Side-chain swaps in a minibinder against an Azospirillum response regulator

The starting design was a 67-residue helical minibinder that sat against a mostly helical face of a response regulator from Azospirillum. All structures and binding effects described here were computed, not measured in a laboratory.

Target: MQIMIVEDDAVAALSFETILRFHGHEIIGPFSCPSDVFKALQGGIPDLVLMNIDLKGNASGLDCARVLFKRYGIPVVFISGDADKAQLGRDVALGYMPKPMSENTMLSGMHAIEELMQGRTPKHIPAGLEVFQHP

Starting design: MDILEILIRLRGRLYESGDPILVELARDVVEIIDDARRDPSRRSQVVAFERLLRAIRRYARRRRRRR

Folding the sequences together gives this model.
Amino acid sequence: MQIMIVEDDAVAALSFETILRFHGHEIIGPFSCPSDVFKALQGGIPDLVLMNIDLKGNASGLDCARVLFKRYGIPVVFISGDADKAQLGRDVALGYMPKPMSENTMLSGMHAIEELMQGRTPKHIPAGLEVFQHP
Amino acid sequence: MDILEILIRLRGRLYESGDPILVELARDVVEIIDDARRDPSRRSQVVAFERLLRAIRRYARRRRRRR
């Protein structure tokens, strides 16, 4: 899958990128701010965006997700340590994954997200992943 | 992606960052690359991947300083 990552903690972004690349995904970014997302779309549409909503100016991250989903049809999954913030975007995101997040949670979460994107009910939803958009 | 390709790309980015902590991580990455080149097996690739993740986490803790 081609995955765009938006995360302002450079080391967290390296971890996400490393895990996902090692398991066969292509990564766009990582980007530290939502404005870079729209520039990157000129080069192609990703299959999924992983959006950290705890960024500085996190309101713009939610607005970015709204545009990505409603205007471009691009699936968005939030990464957050704050479930209440993630709930604010439940109408535009597939769901959210927790922070901090283990490698196993990331991989299990990505499998569940892939099934959702194919219109199927995931066989397993790892602890901490919450699905907003059910098929 | 092959772990060697991941490591080689990361090494370059870390050295060019200008951050002393990330440059130290780059030196750990060089050692992981050297070991991984000697043994191309899948087990060796998994070991290299786990070493990389541990190194990233160790340097993340060093960067997170709060008073």

The binder's first helix lay against target L14, E17, R21 and F22, while its third helix ran from target V11 to F22, H23 and E103. Each variant was made from, and compared with, the best design so far, called the template. Swaps always name binder residues.

1. L52Q+I56L changed two third-helix residues, which had packed against target T18 and L14, respectively. Predicted affinity fell sharply, and no reliable binding pose emerged. A polar glutamine may have suited this nonpolar contact poorly, or leucine may have fitted differently from isoleucine.

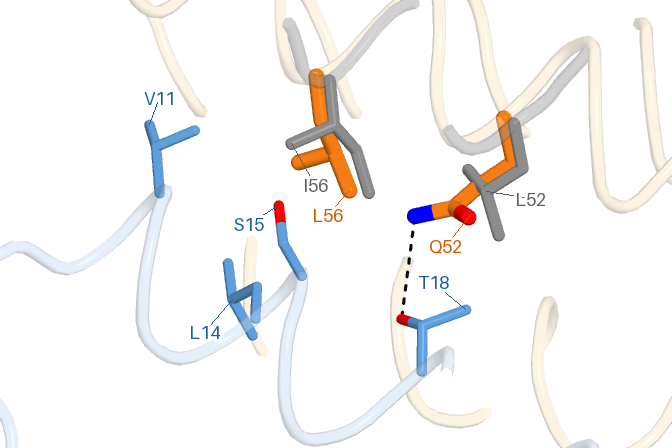
L52Q+I56L near target V11, L14, S15 and T18, with old side chains in gray, new ones in orange and target residues in blue. Dashes in these pictures mark polar contacts in a single prediction; the description keeps to bonds found in a majority of the models.

2. I3L+A60V altered contacts with target F22 and V11, respectively, at opposite ends of the interface. The binder was predicted to bind much less tightly and could not be placed with confidence. Both swaps kept hydrocarbon side chains, so shape was the likely problem, perhaps crowding by the larger valine.

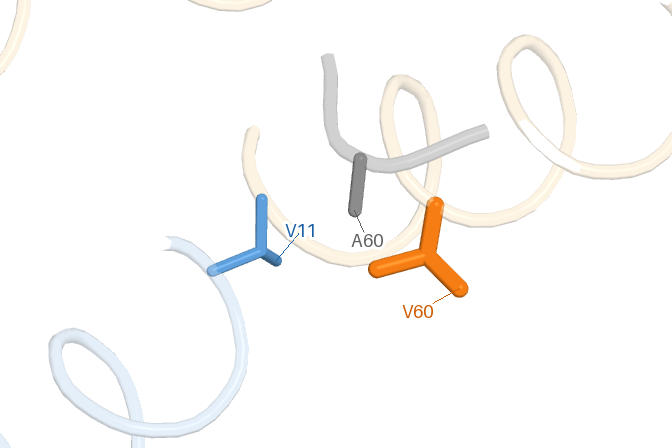
A60V beside target V11.

3. F49T+E50N replaced a third-helix ring that touched target T18, I19, F22, H23 and E103, and a neighbor with no stable contact. The pair made the modelled interaction weaker and left the pose uncertain. Threonine was probably too small to cover the same surface, although E50N may have contributed.

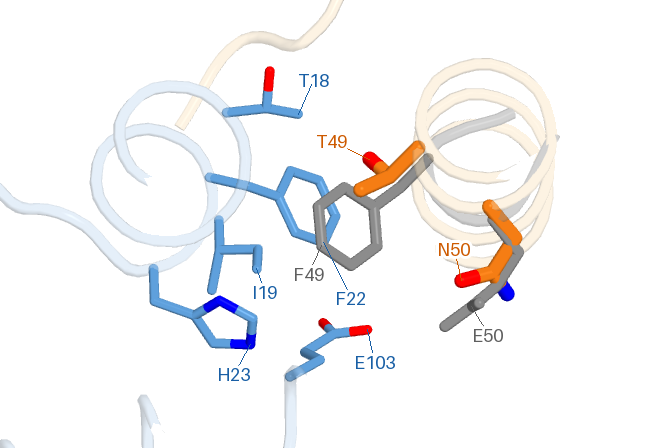
F49T+E50N with target T18, I19, F22, H23 and E103.

4. L14F+F49Y changed a first-helix leucine that grazed the target's own L14, along with the broadly packed F49. The predicted interaction strengthened, and this variant became the template. F14 packed against target L14, Y49 kept the old ring's contacts while hydrogen-bonding to target E103, and binder Y59 reached target V11. Fuller packing and the new hydroxyl were both plausible contributors.

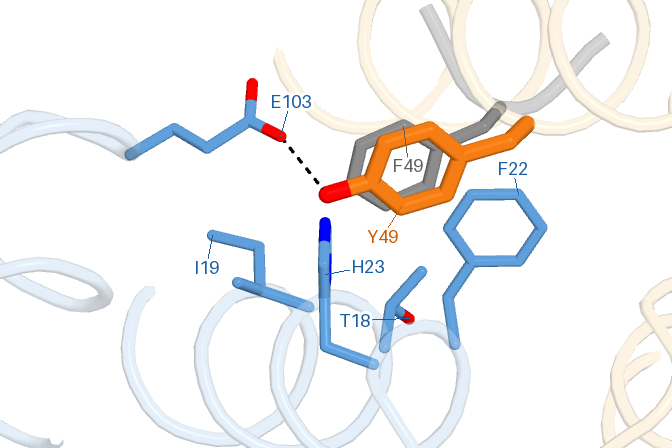
F49Y with target T18, I19, F22, H23 and E103.

5. R42L replaced a third-helix arginine that only brushed target F22. Computed binding was far weaker than the template's, with no dependable pose. So light a contact did not explain the size of the loss.

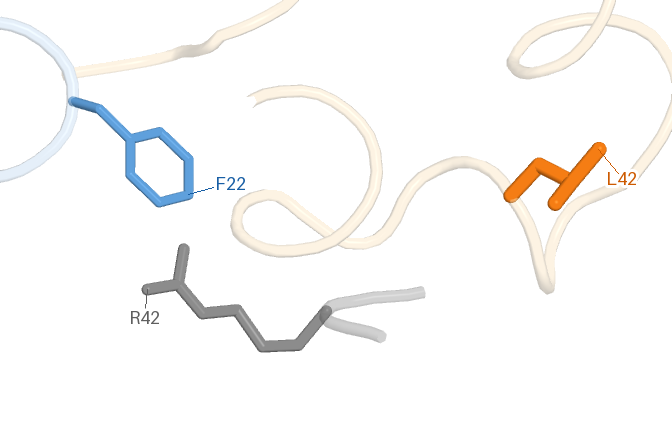
R42L near target F22, with the variant overlaid on the template's pose.

6. L53N+I56W changed third-helix residues that rested on target T18 and I19 (L53) and target L14 (I56). The variant was predicted to be a far inferior binder, and its placement was unresolved. Asparagine put a polar group at a nonpolar contact, and tryptophan may have been too bulky.

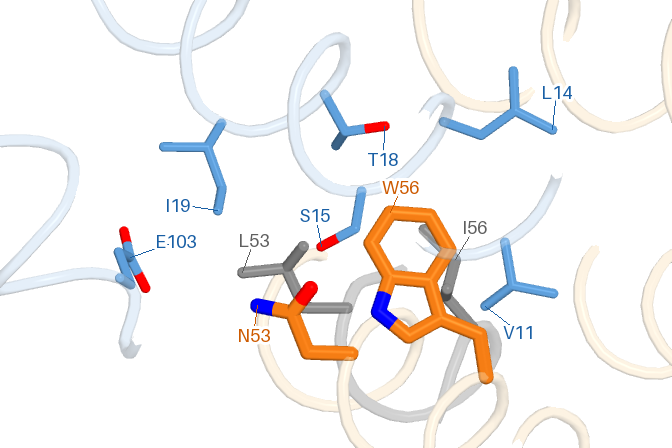
L53N+I56W with target V11, L14, S15, T18, I19 and E103.

7. R13Y+Y59F replaced a first-helix arginine salt-bridged to target E17 and a third-helix tyrosine lying against target V11. Predicted affinity dropped steeply. F59 still touched V11, whereas Y13 found no lasting partner. The lost charge pair was therefore the likelier cause, though it was not tested alone.

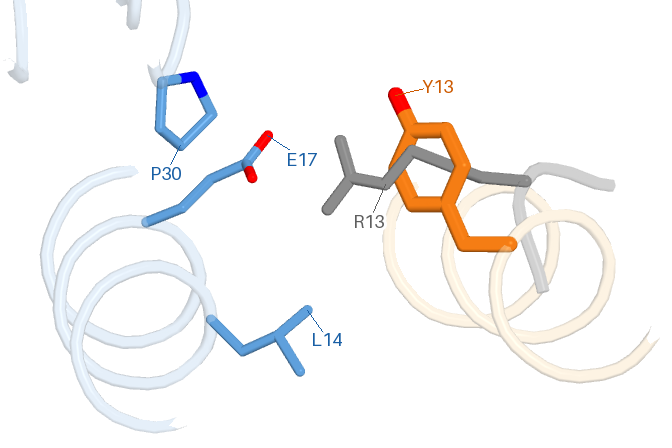
R13Y near target L14, E17 and P30.

8. R42Y+Q45W put aromatic rings at two third-helix positions that had skimmed target F22. The binder was expected to bind much less tightly, and no convincing pose was found. As with R42L, the loss accompanied removal of the arginine, but the slight original contacts offered little explanation.

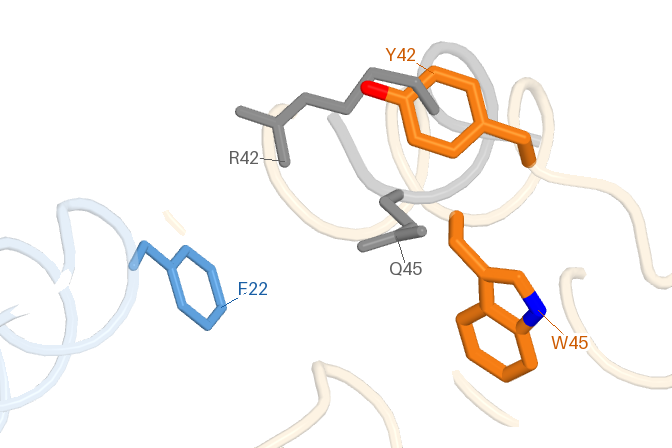
R42Y+Q45W near target F22.

9. L10Y replaced a first-helix leucine that packed against target L14. The swap made the predicted interaction stronger and entered the template. Y10 touched target A13 and L14 and hydrogen-bonded to target E17, suggesting that a ring with a polar tip suited this mixed surface. The pose also shifted, giving salt bridges from binder E5 to target R21 and from binder R9 to target E17. Binder M1 lost its backbone hydrogen bond to R21 but reached target F22, which binder I3 and I6 left.

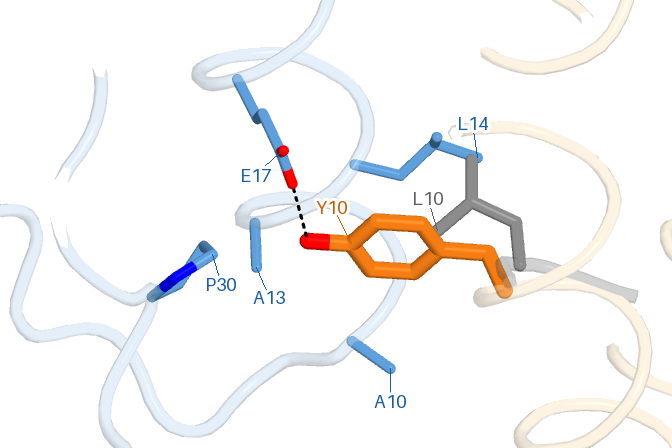
L10Y with target A10, A13, L14, E17 and P30, with the earlier binder overlaid on the variant's pose.

10. Y10M+L52M replaced that tyrosine and a leucine lying on target L14 and T18. The modelled interaction stayed about as strong, and the template was retained. M10 packed against target E17 and T18, while M52 only grazed T18. In a shifted pose, the E5 and R9 salt bridges disappeared and binder I3 and I6 returned to target F22. The regained packing may have offset the lost polar bonds.

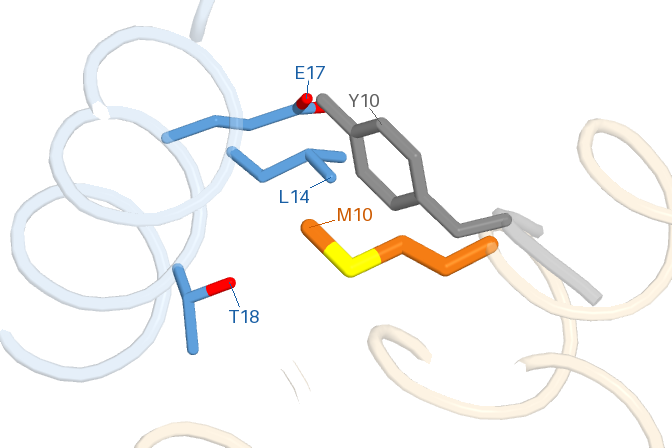
Y10M with target L14, E17 and T18, with the template overlaid on the variant's pose.

11. M1F+E5G changed the N-terminal residue, which lay against target R21 and F22, and the first-helix glutamate paired with R21. Predicted binding was stronger than the template's, and both swaps were carried forward. F1 kept the methionine's contacts and added target T18, while G5 made no steady contact. The ring's wider coverage may have outweighed the lost salt bridge, but the swaps were not separated.

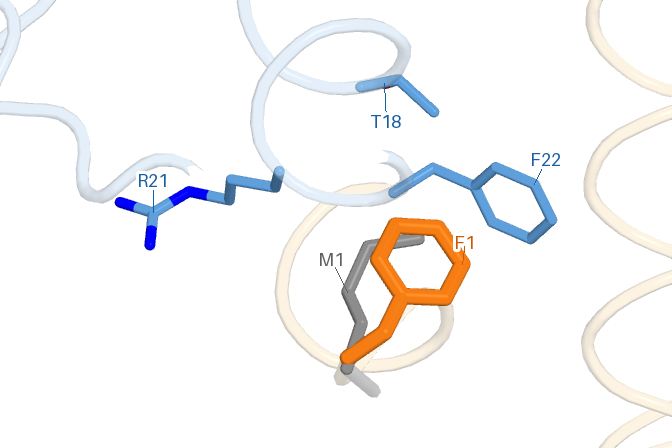
M1F with target T18, R21 and F22.

12. A55L enlarged a third-helix residue that had no stable target contact. The variant was predicted to be roughly on par with the template and was not adopted. L55 did not engage the target either, and binder L25, I56 and Y59 lost contact with target V11 without an evident penalty.

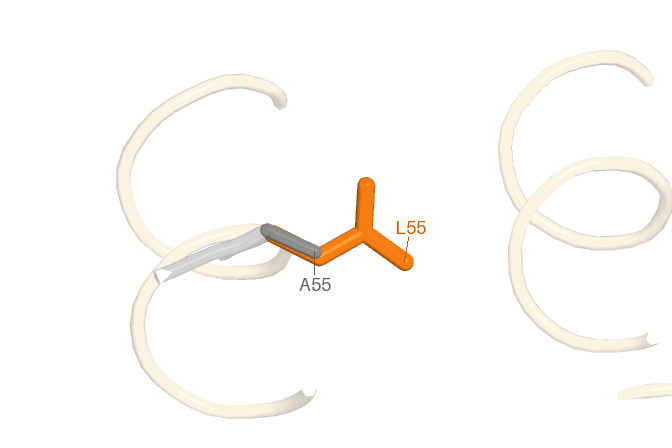
A55L, with no target residue close enough to be drawn.

13. Y10F+L22A removed the hydroxyl from Y10, which now hydrogen-bonded to both target E17 and the target A13 backbone, and shortened a second-helix leucine that grazed target V11. Predicted affinity fell. F10 packed against target A10, A13, L14 and P30, and binder I6 reached E17, but A22 had no steady contact. The extra packing perhaps failed to repay the two hydrogen bonds, although L22A could also have mattered.

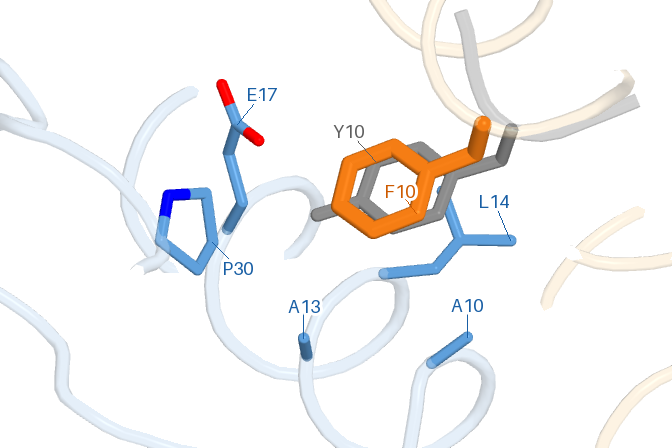
Y10F with target A10, A13, L14, E17 and P30.

14. V46W+Y49L replaced a third-helix valine on target F22 and the tyrosine spanning target T18, I19, F22 and E103. The binder was predicted to bind far less tightly. W46 still touched F22, but L49 reached only T18 and F22, losing I19 and the E103 hydrogen bond. Binder I3 and R42 gained contacts, while Y10 lost its bond to the target A13 backbone and binder R63 its salt bridge to target D9. Together with variant 3, this suggested that position 49 needed an aromatic ring's reach, though each test included a second swap.

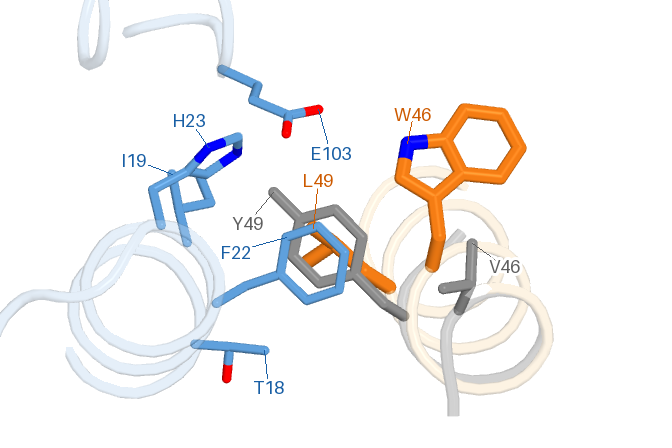
V46W+Y49L with target T18, I19, F22, H23 and E103.

15. L25E+I56M changed a second-helix leucine on target V11 and the isoleucine covering target V11, L14 and S15. The pair made the computed interaction much weaker, with no trustworthy pose. A charge beside valine was probably unfavorable, and methionine may not have reproduced isoleucine's branched shape.

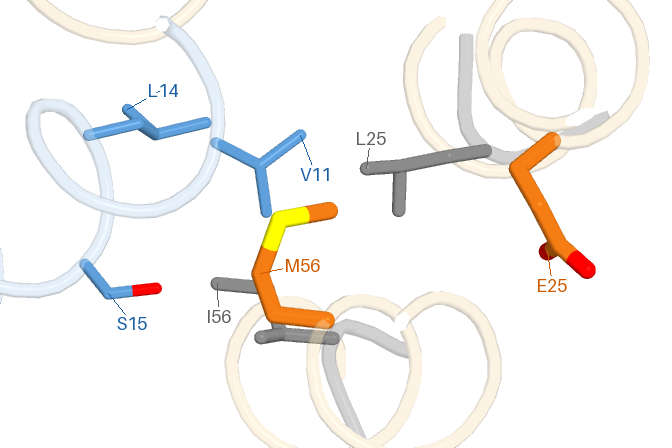
L25E+I56M with target V11, L14 and S15.

16. R61A shortened a third-helix arginine that had no lasting target contact. The predicted interaction persisted essentially unaltered, and the template stood. A61 also stayed clear of the target, consistent with a position outside the interface.

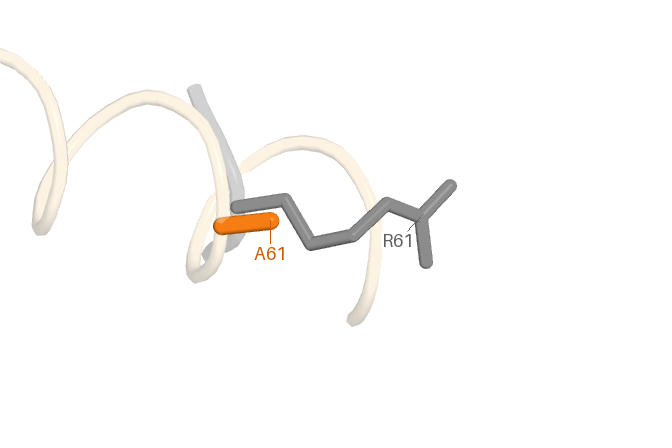
R61A, with no target residue close enough to be drawn.

17. Y10R replaced the tyrosine that packed against target A13 and L14 and hydrogen-bonded to A13 and E17. Modelled binding was far weaker than the template's, and no reliable pose remained. Although arginine could in principle pair with E17, its charge probably suited the nonpolar surface around target L14 less well than the uncharged residues tried here.

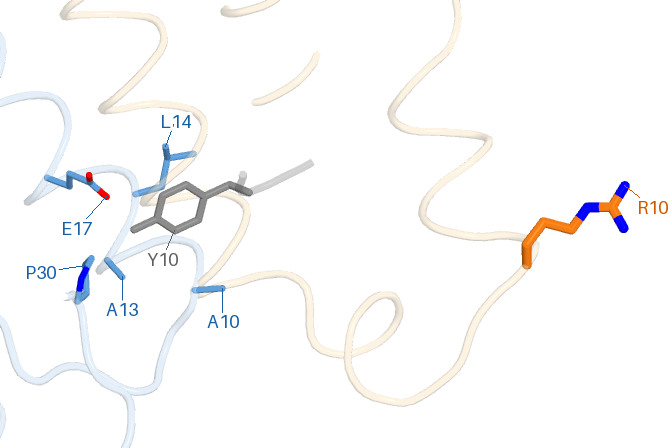
Y10R with target A10, A13, L14, E17 and P30, with the variant overlaid on the template's pose.

The best design was variant 11, carrying M1F+E5G+L10Y+L14F+F49Y. It was predicted to bind far better than the starting design, with a confidently modelled interface.

Final design: FDILGILIRYRGRFYESGDPILVELARDVVEIIDDARRDPSRRSQVVAYERLLRAIRRYARRRRRRR

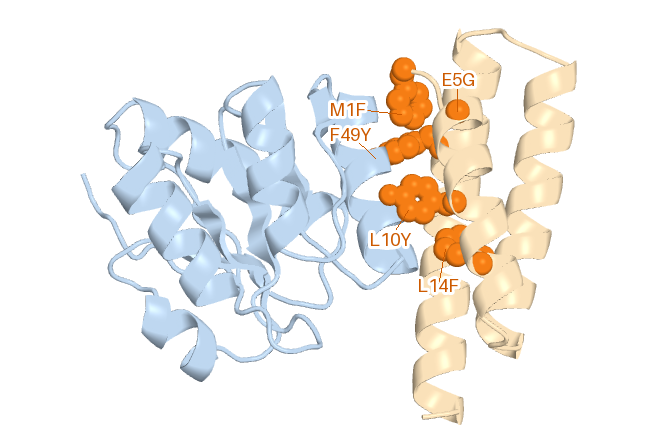
The final complex, with the target in pale blue, the binder in pale orange and side chains that differ from the start as orange spheres.

Overall, the predictions favored nonpolar coverage of target V11, L14, T18, I19 and F22, with polar bonds at the margins. Binder positions 10 and 49 did best with tyrosine, which combined ring packing with hydrogen bonds to target E17 and E103, respectively. Phenylalanines at 1 and 14, each introduced with another swap, covered the F22 and V11 ends. Aliphatic L25, V46, L52, L53 and I56 filled out the interface, and binder R9 and R63 paired with target E17 and D9.

The predictions argued against arginine at binder position 10 and against replacing R42. With less certainty, because the swaps were paired, they also disfavored polar residues at 25, 52 or 53, a smaller side chain at 49, and replacement of R13 or I56. The swaps at 55 and 61, away from the target, brought no clear gain.